Biochemist: The target is the sublancin immunity protein SunI-like PH domain-containing protein from Bacillus, possibly just one domain of it: MADINVRKSKEYLMIEWQTAEINIPLEDIVDVDGGNNDILEKSDIVKIGKRNERSDYILIRTKKFDYALFTMDKDLLLNKINL

The starting nanobody, numbered sequentially along its chain, is: AVQLQASGGGFVQPGGSLRLSCAASGFGSVILVIGWFRQAPGKEREFVSAIRLLIDKPYYADSVKGRFTISRDNSKNTVYLQMNSLRAEDTATYYCARANPDLIDYPRRPGAYDVWGQGTQVTVSS

Folding the sequences together gives this model.
Amino acid sequence: MADINVRKSKEYLMIEWQTAEINIPLEDIVDVDGGNNDILEKSDIVKIGKRNERSDYILIRTKKFDYALFTMDKDLLLNKINL
Amino acid sequence: AVQLQASGGGFVQPGGSLRLSCAASGFGSVILVIGWFRQAPGKEREFVSAIRLLIDKPYYADSVKGRFTISRDNSKNTVYLQMNSLRAEDTATYYCARANPDLIDYPRRPGAYDVWGQGTQVTVSS
């Protein structure tokens, strides 16, 4: 089963999962956080990826929507978003 | 916990050059904005330069435009400040800082930064 993947162009963070692609303008991103579980209870968070007991998530906050990216390898996604 | 370390200061004659480094370590999140500030004795800390890392967008104080260049090394998790054509009035302690994520749109404001590194001294004198 393919995990969530991210790519970054000069203008967008592109999130890929299965056949779906979501493009987030890099200028809209205000925070990327790899460790806070409290915020998932909010109903306005767009959840992407397969959530299970072994997955973890990255929270991407933007000027428009917040995104939770569920993944088996959080450090890999954080590195792809570019430290 | 996020830690920042500024280095590369020194003594230089007017017209000379120095390159400052800001090394980042100890992260649980992605740093989006790094800023450089400076403070001379008896003066308020003032904005020098900042970079919004995801889009490689630099910001400069008017007093340093054309002389200073901010950049990053993607392989070393380090931000640099190249300082050329240095003047006596550039003498100060220089600090690098990480912006509070909630204040990312205000890179020129010292109050927008929530993690500060130790300073590095730059002295420009004959």
């Amino acid at each position: 089963m393919a995990d969530i993947n991210v790519r970054k162009s000069k203008e967008y963070l592109m999130i890929e999962w299965q056949t779906a692609e979501i493009n987030i303008p890099l200028e809209d991103i205000v925070d990327v956080d790899g460790g806070n579980n409290d915020i998932l209870e909010k109903s306005d968070i767009v959840k992407i990826g397969k959530r299970n007991e072994r997955s973890d998530y990255i929270l991407i906050r933007t000027k428009k929507f917040d995104y939770a990216l569920f993944t088996m390898d959080k450090d890999l996604l954080l590195n792809k978003i570019n430290l | 916990a996020v830690q920042l370390q500024a280095s590369g200061g020194g003594f230089v004659q007017p017209g000379g050059s120095l390159r400052l480094s800001c090394a980042a370590s100890g992260f649980g999140s992605v740093i989006l904005v790094i800023g450089w500030f400076r403070q001379a004795p008896g003066k308020e800390r003032e904005f020098v330069s900042a970079i919004r890392l995801l889009i490689d967008k630099p910001y400069y104080a008017d007093s340093v435009k054309g002389r200073f260049t901010i950049s990053r090394d993607n392989s070393k998790n380090t931000v640099y400040l190249q300082m050329n054509s240095l003047r006596a009035e550039d003498t100060a302690t220089y600090y690098c800082a990480r912006a509070n994520p909630d204040l990312i749109d205000y890179p020129r404001r010292p109050g927008a930064y929530d993690v500060w590194g130790q300073g590095t001294q730059v002295t420009v004198s004959s």

Structural biologist: Every structure and outcome here is computed, with a prediction model's interface score standing in for an assay.

Biochemist: What happens on changing the binder's serine 29 to arginine?

Structural biologist: The mutant scores above the starting design. Ser29, in CDR1, only grazes the target's Val32 and Asp33. Arginine forms salt bridges with Asp31 and Asp33 and lies against the latter, so its length and positive charge probably suit this acidic stretch of strand. This becomes the template, the design that further mutations build on.

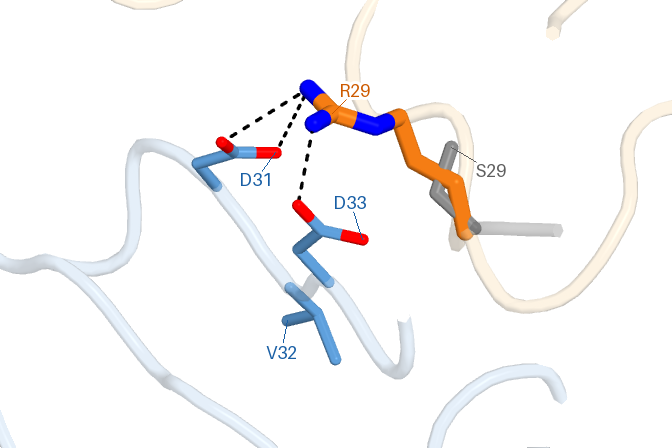
Serine 29 to arginine near target Asp31, Val32 and Asp33, with the old side chain gray, the new one orange and target residues blue. Each close-up shows one of several predicted models, with close polar atoms joined by dashes; the discussion ignores those that don't recur across predictions.

Biochemist: And proline 101 to glutamate, in CDR3?

Structural biologist: By the score, it is inferior to the template. Pro101 rests against the target's Asp31, whereas the mutant cannot be placed reliably on the target. Repulsion between glutamate and Asp31 is plausible, as is the loss of proline's restraint on the loop. Proline stays.

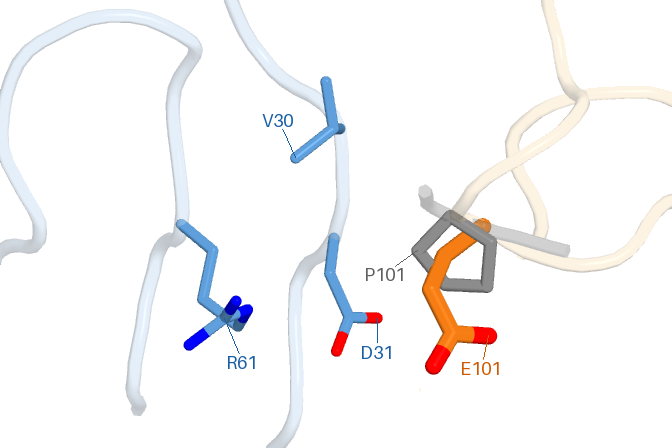
Proline 101 to glutamate, with target Val30, Asp31 and Arg61.

Biochemist: In CDR2, what about arginine 52 to glycine?

Structural biologist: That mutant is far less likely to bind, by the model. Arg52 lies against the target's Glu27 and hydrogen-bonds to its backbone, although it also sits near the positive Lys63. Glycine has no side chain to do that work, and no dependable binding arrangement emerges.

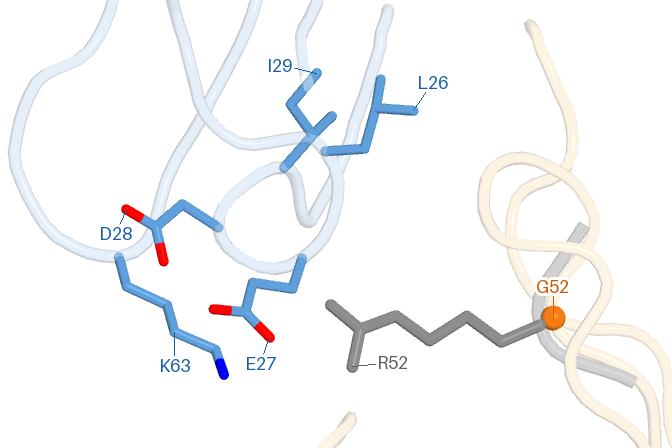
Arginine 52 to glycine, with target Glu27, Ile29 and Lys63.

Biochemist: How does arginine 52 to leucine fare?

Structural biologist: It scores far below the template, again with an uncertain placement. Leucine offers hydrophobic bulk, but its side chain cannot donate a hydrogen bond to the backbone of the target's Glu27. That suggests this position needs more than something to fill the space.

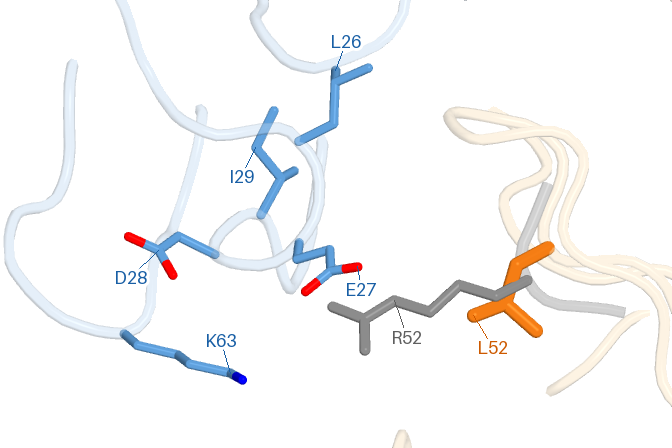
Arginine 52 to leucine, beside target Leu26 through Ile29 and Lys63.

Biochemist: And arginine 52 to methionine?

Structural biologist: This one scores below the template. Methionine is long and flexible, yet it makes no consistent contact where arginine held the target's Glu27, and the binder's Ile55 loses its packing against Glu27 too. Removing a positive charge near the target's Lys63 apparently does not compensate, so Arg52 remains.

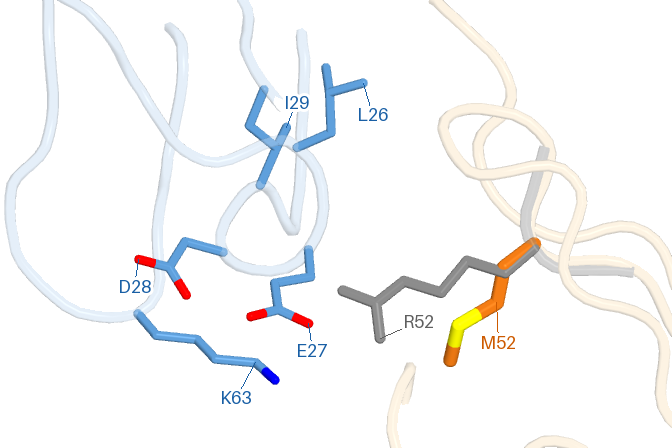
Arginine 52 to methionine, with target Glu27, Asp28 and Lys63.

Biochemist: Back in CDR1, what does arginine 29 to alanine do?

Structural biologist: It makes the design less likely to bind, by the model. The salt bridges to the target's Asp31 and Asp33 disappear, leaving a methyl group that just brushes Val32. With both serine and alanine behind arginine, charge pairing looks like a good explanation, and Arg29 is kept.

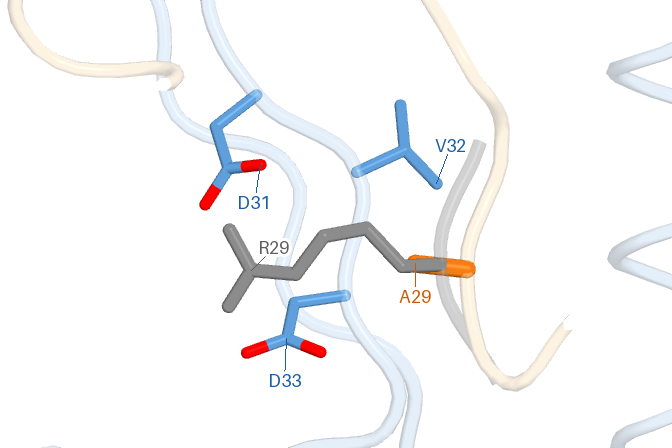
Arginine 29 to alanine, with target Asp31, Val32 and Asp33.

Biochemist: What about leucine 54 to tyrosine, in CDR2?

Structural biologist: The mutant is inferior by the score. Leu54 sits against the target's hydrophobic Leu26 and Ile29. Tyrosine keeps those contacts, reaches Lys8 and Ile81, and hydrogen-bonds to the Ile81 backbone. However, the binder's framework residue Arg72 loses its hydrogen bond to the backbone of target Asn82. The larger ring may disturb the neighboring fit, so added local contacts need not help the whole interface.

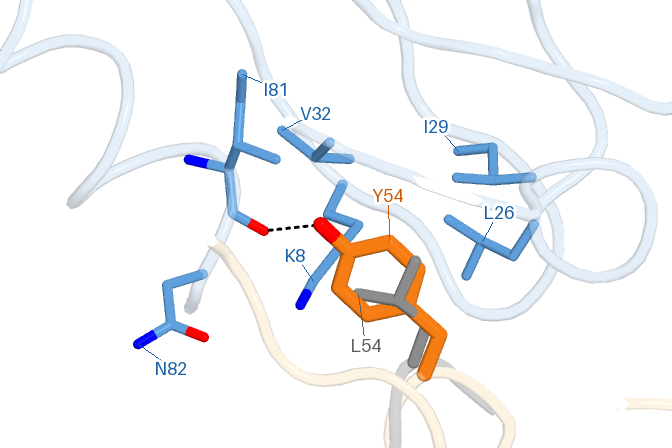
Leucine 54 to tyrosine, with target Lys8, Leu26, Ile29, Ile81 and Asn82.

Biochemist: How does arginine 52 to tyrosine compare?

Structural biologist: It scores below the template. Tyrosine still lies against the target's Glu27, but hydrogen-bonds to the backbone of Leu26 and Ile29 instead of Glu27. The binder's Ile55 also loses its Glu27 contact. Simply having a donor seems insufficient, and arginine's shape or charge may matter too. The template is unchanged.

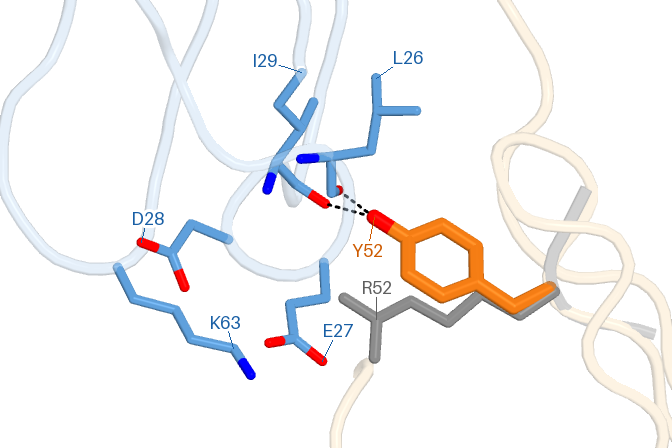
Arginine 52 to tyrosine, with target Leu26, Glu27 and Ile29.

Biochemist: What comes of valine 30 to isoleucine in the binder's CDR1?

Structural biologist: That mutant is superior by the score. The valine pairs backbone to backbone with the target's Val32 and packs against Val32 and Asn82. Isoleucine preserves all of this and also touches Leu78 and Ile81. Its extra carbon probably fills hydrophobic space between the target's strand and helix, while it keeps the beta branching that suits strand pairing. Ile30 joins Arg29 in the template.

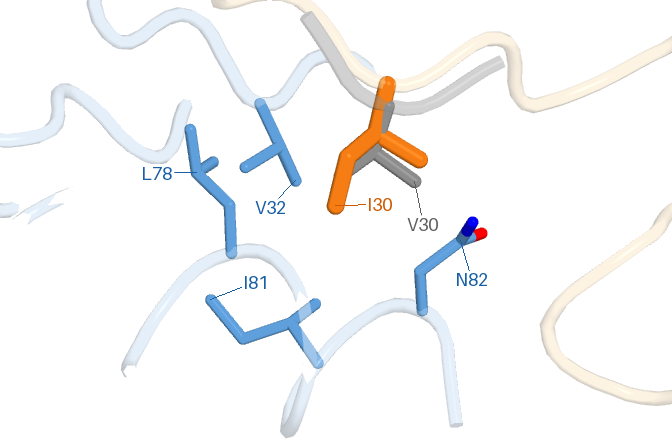
Valine 30 to isoleucine, with target Val32, Leu78, Ile81 and Asn82.

Biochemist: And proline 101 to isoleucine on that template?

Structural biologist: By the model, it is much less likely to bind. Where proline rested on the target's Asp31, the mutant has no trustworthy placement. Isoleucine is uncharged, so repulsion cannot account for both this result and the glutamate one. A need for proline's compact ring or restricted backbone would fit both.

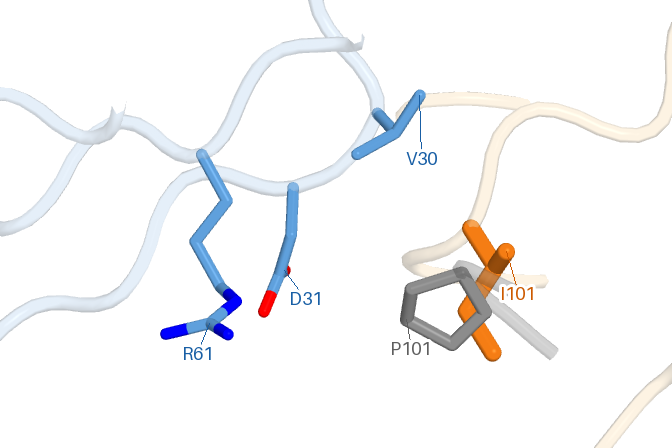
Proline 101 to isoleucine, with target Val30, Asp31 and Arg61.

Biochemist: What is the effect of leucine 54 to lysine?

Structural biologist: It scores far below the template. Here Leu54 nestles against the target's Leu26, Ile29 and Ile81, while the lysine mutant settles into no convincing arrangement. Putting a positive charge on that hydrophobic patch, near the target's Lys8, is probably costly. Leucine stays.

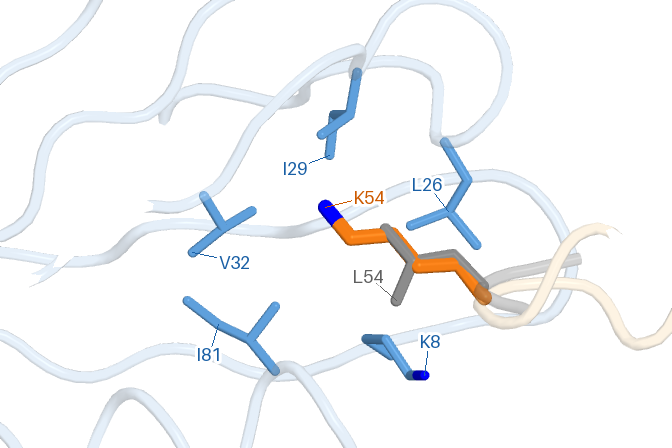
Leucine 54 to lysine, laid onto the earlier design's pose, with target Lys8, Leu26, Ile29 and Ile81.

Biochemist: How about the binder's leucine 32 to isoleucine, in CDR1?

Structural biologist: This mutant is more likely to bind, by the model. Leucine touches the target's Ile29, Val30 and Asp31, whereas isoleucine keeps only Val30, and the binder's Arg52 stops packing against Glu27. The contacts do not explain the gain. Beta branching might favor a useful backbone shape, but that is conjecture. Ile32 is carried forward with Arg29 and Ile30.

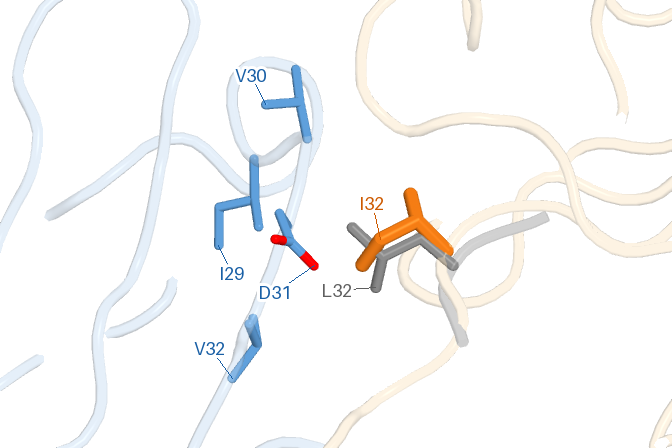
Leucine 32 to isoleucine, with target Ile29, Val30, Asp31 and Val32.

Biochemist: With Ile32 in the binder, what does proline 101 to isoleucine do?

Structural biologist: It is again far inferior by the score. Proline's contact with the target's Asp31 gives way to a glancing touch on Val30, and the binder's Asp102 loses its salt bridge to target Arg61. The binder's Arg52 regains its packing against Glu27, evidently without making up the difference. Proline may therefore help position its neighbor in CDR3, and it is retained.

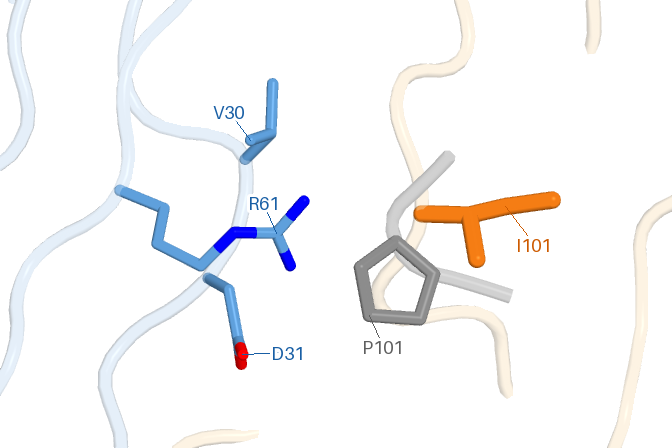
Proline 101 to isoleucine, beside target Val30, Asp31 and Arg61.

Biochemist: And leucine 54 to isoleucine?

Structural biologist: The mutant scores below the template. Both isomers lie against the target's Leu26 and Ile29, so the contacts alone give no reason. Branching closer to the backbone may fit this patch less comfortably.

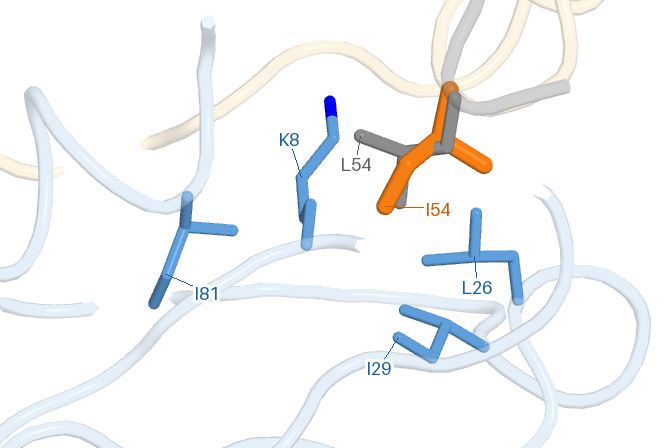
Leucine 54 to isoleucine, with target Lys8, Leu26, Ile29 and Ile81.

Biochemist: What happens with glycine 28 to leucine, in CDR1?

Structural biologist: It scores about level with the template. Backbone hydrogen bonds to the target's Gly34 and Gly35 persist, and leucine adds packing against those glycines and Leu78. The binder's Pro101 also picks up a contact with target Val30. These additions bring no clear benefit, which suggests the backbone does the useful work at position 28. The template keeps glycine.

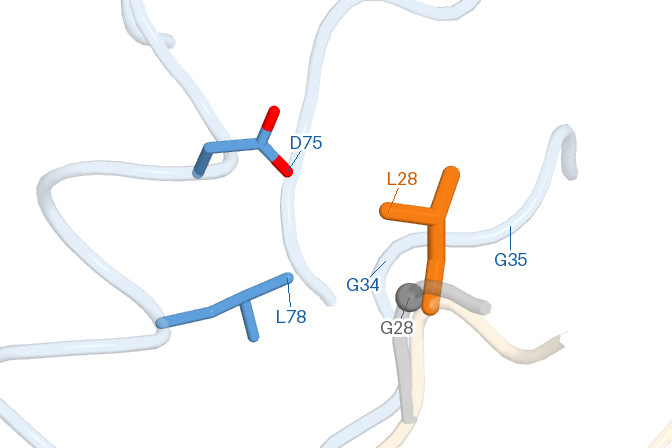
Glycine 28 to leucine, with target Gly34, Gly35, Asp75 and Leu78.

Biochemist: How does leucine 54 to valine fare?

Structural biologist: Binding is much less likely, by the model. The shorter valine still touches the target's Leu26 but no longer reaches Ile29. The binder's Arg52 also loses the hydrogen bond it makes to the Ile29 backbone in this template. Leucine's reach may help seat this whole part of CDR2.

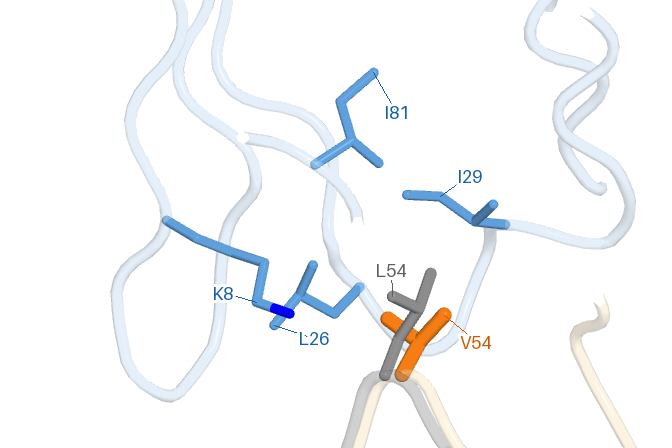
Leucine 54 to valine, with target Lys8, Leu26, Ile29 and Ile81.

Biochemist: And leucine 54 to tyrosine on the current template?

Structural biologist: Here it is far inferior by the score. As before, tyrosine keeps leucine's contacts with the target's Leu26 and Ile29, adding packing against Lys8 and a hydrogen bond to the Ile81 backbone. Those contacts do not account for the drop, though a bulky ring with a polar tip may fit poorly. Leu54 stays.

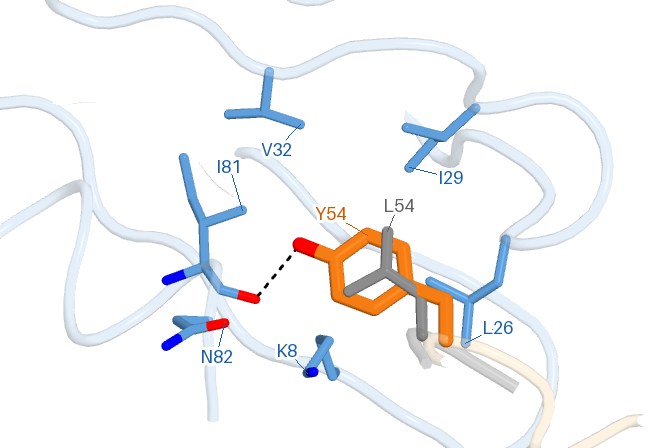
Leucine 54 to tyrosine, beside target Lys8, Leu26, Ile29 and Ile81.

Biochemist: Which design is best overall?

Structural biologist: The one combining serine 29 to arginine, valine 30 to isoleucine and leucine 32 to isoleucine, all in CDR1. It scores far above the starting design, and its interface is predicted with confidence.

Its sequence is: AVQLQASGGGFVQPGGSLRLSCAASGFGRIIIVIGWFRQAPGKEREFVSAIRLLIDKPYYADSVKGRFTISRDNSKNTVYLQMNSLRAEDTATYYCARANPDLIDYPRRPGAYDVWGQGTQVTVSS

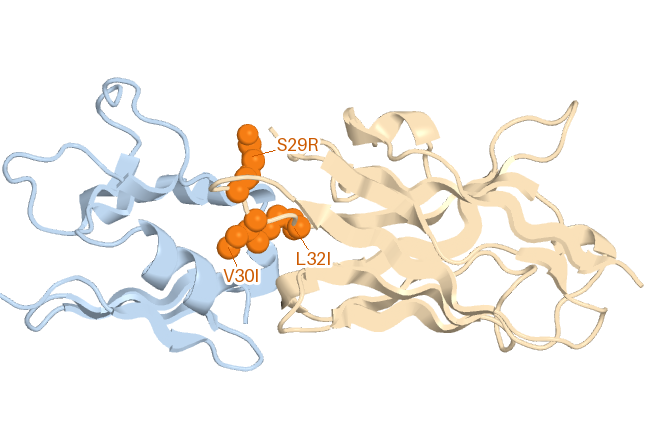
The final complex, with the target pale blue, the binder pale orange and the side chains that differ from the start as orange spheres.

Biochemist: So what does this target want from a binder?

Structural biologist: The predictions favor a CDR1 whose backbone at positions 28 and 30 pairs with the target's Gly34, Gly35 and Val32. Position 28 accepts glycine or leucine. Position 29 does best with arginine, long and positive, facing target Asp31 and Asp33. Isoleucine is preferred at 30, where it reaches target Leu78 and Ile81, and at 32, against target Val30, for less clear reasons.

In CDR2, they favor Arg52 donating hydrogen bonds to the backbone of target Glu27 and Ile29, and Leu54 covering Leu26 and Ile29. In CDR3, they favor Pro101 against target Asp31. Other modelled contacts are untested by mutation: the binder's Asp102 and Asp105 pair with target Arg61 and Lys63, its Ile55 and Ile104 touch Leu26 and Val30, respectively, and its Arg72 bonds to the backbone of Asn82 and Leu83.

The predictions argue against small side chains at 29, against trading Arg52 for glycine, leucine, methionine or tyrosine, and against glutamate or isoleucine in place of Pro101. At 54, the beta-branched, positively charged and aromatic replacements all score below leucine, even when they touch more of the target.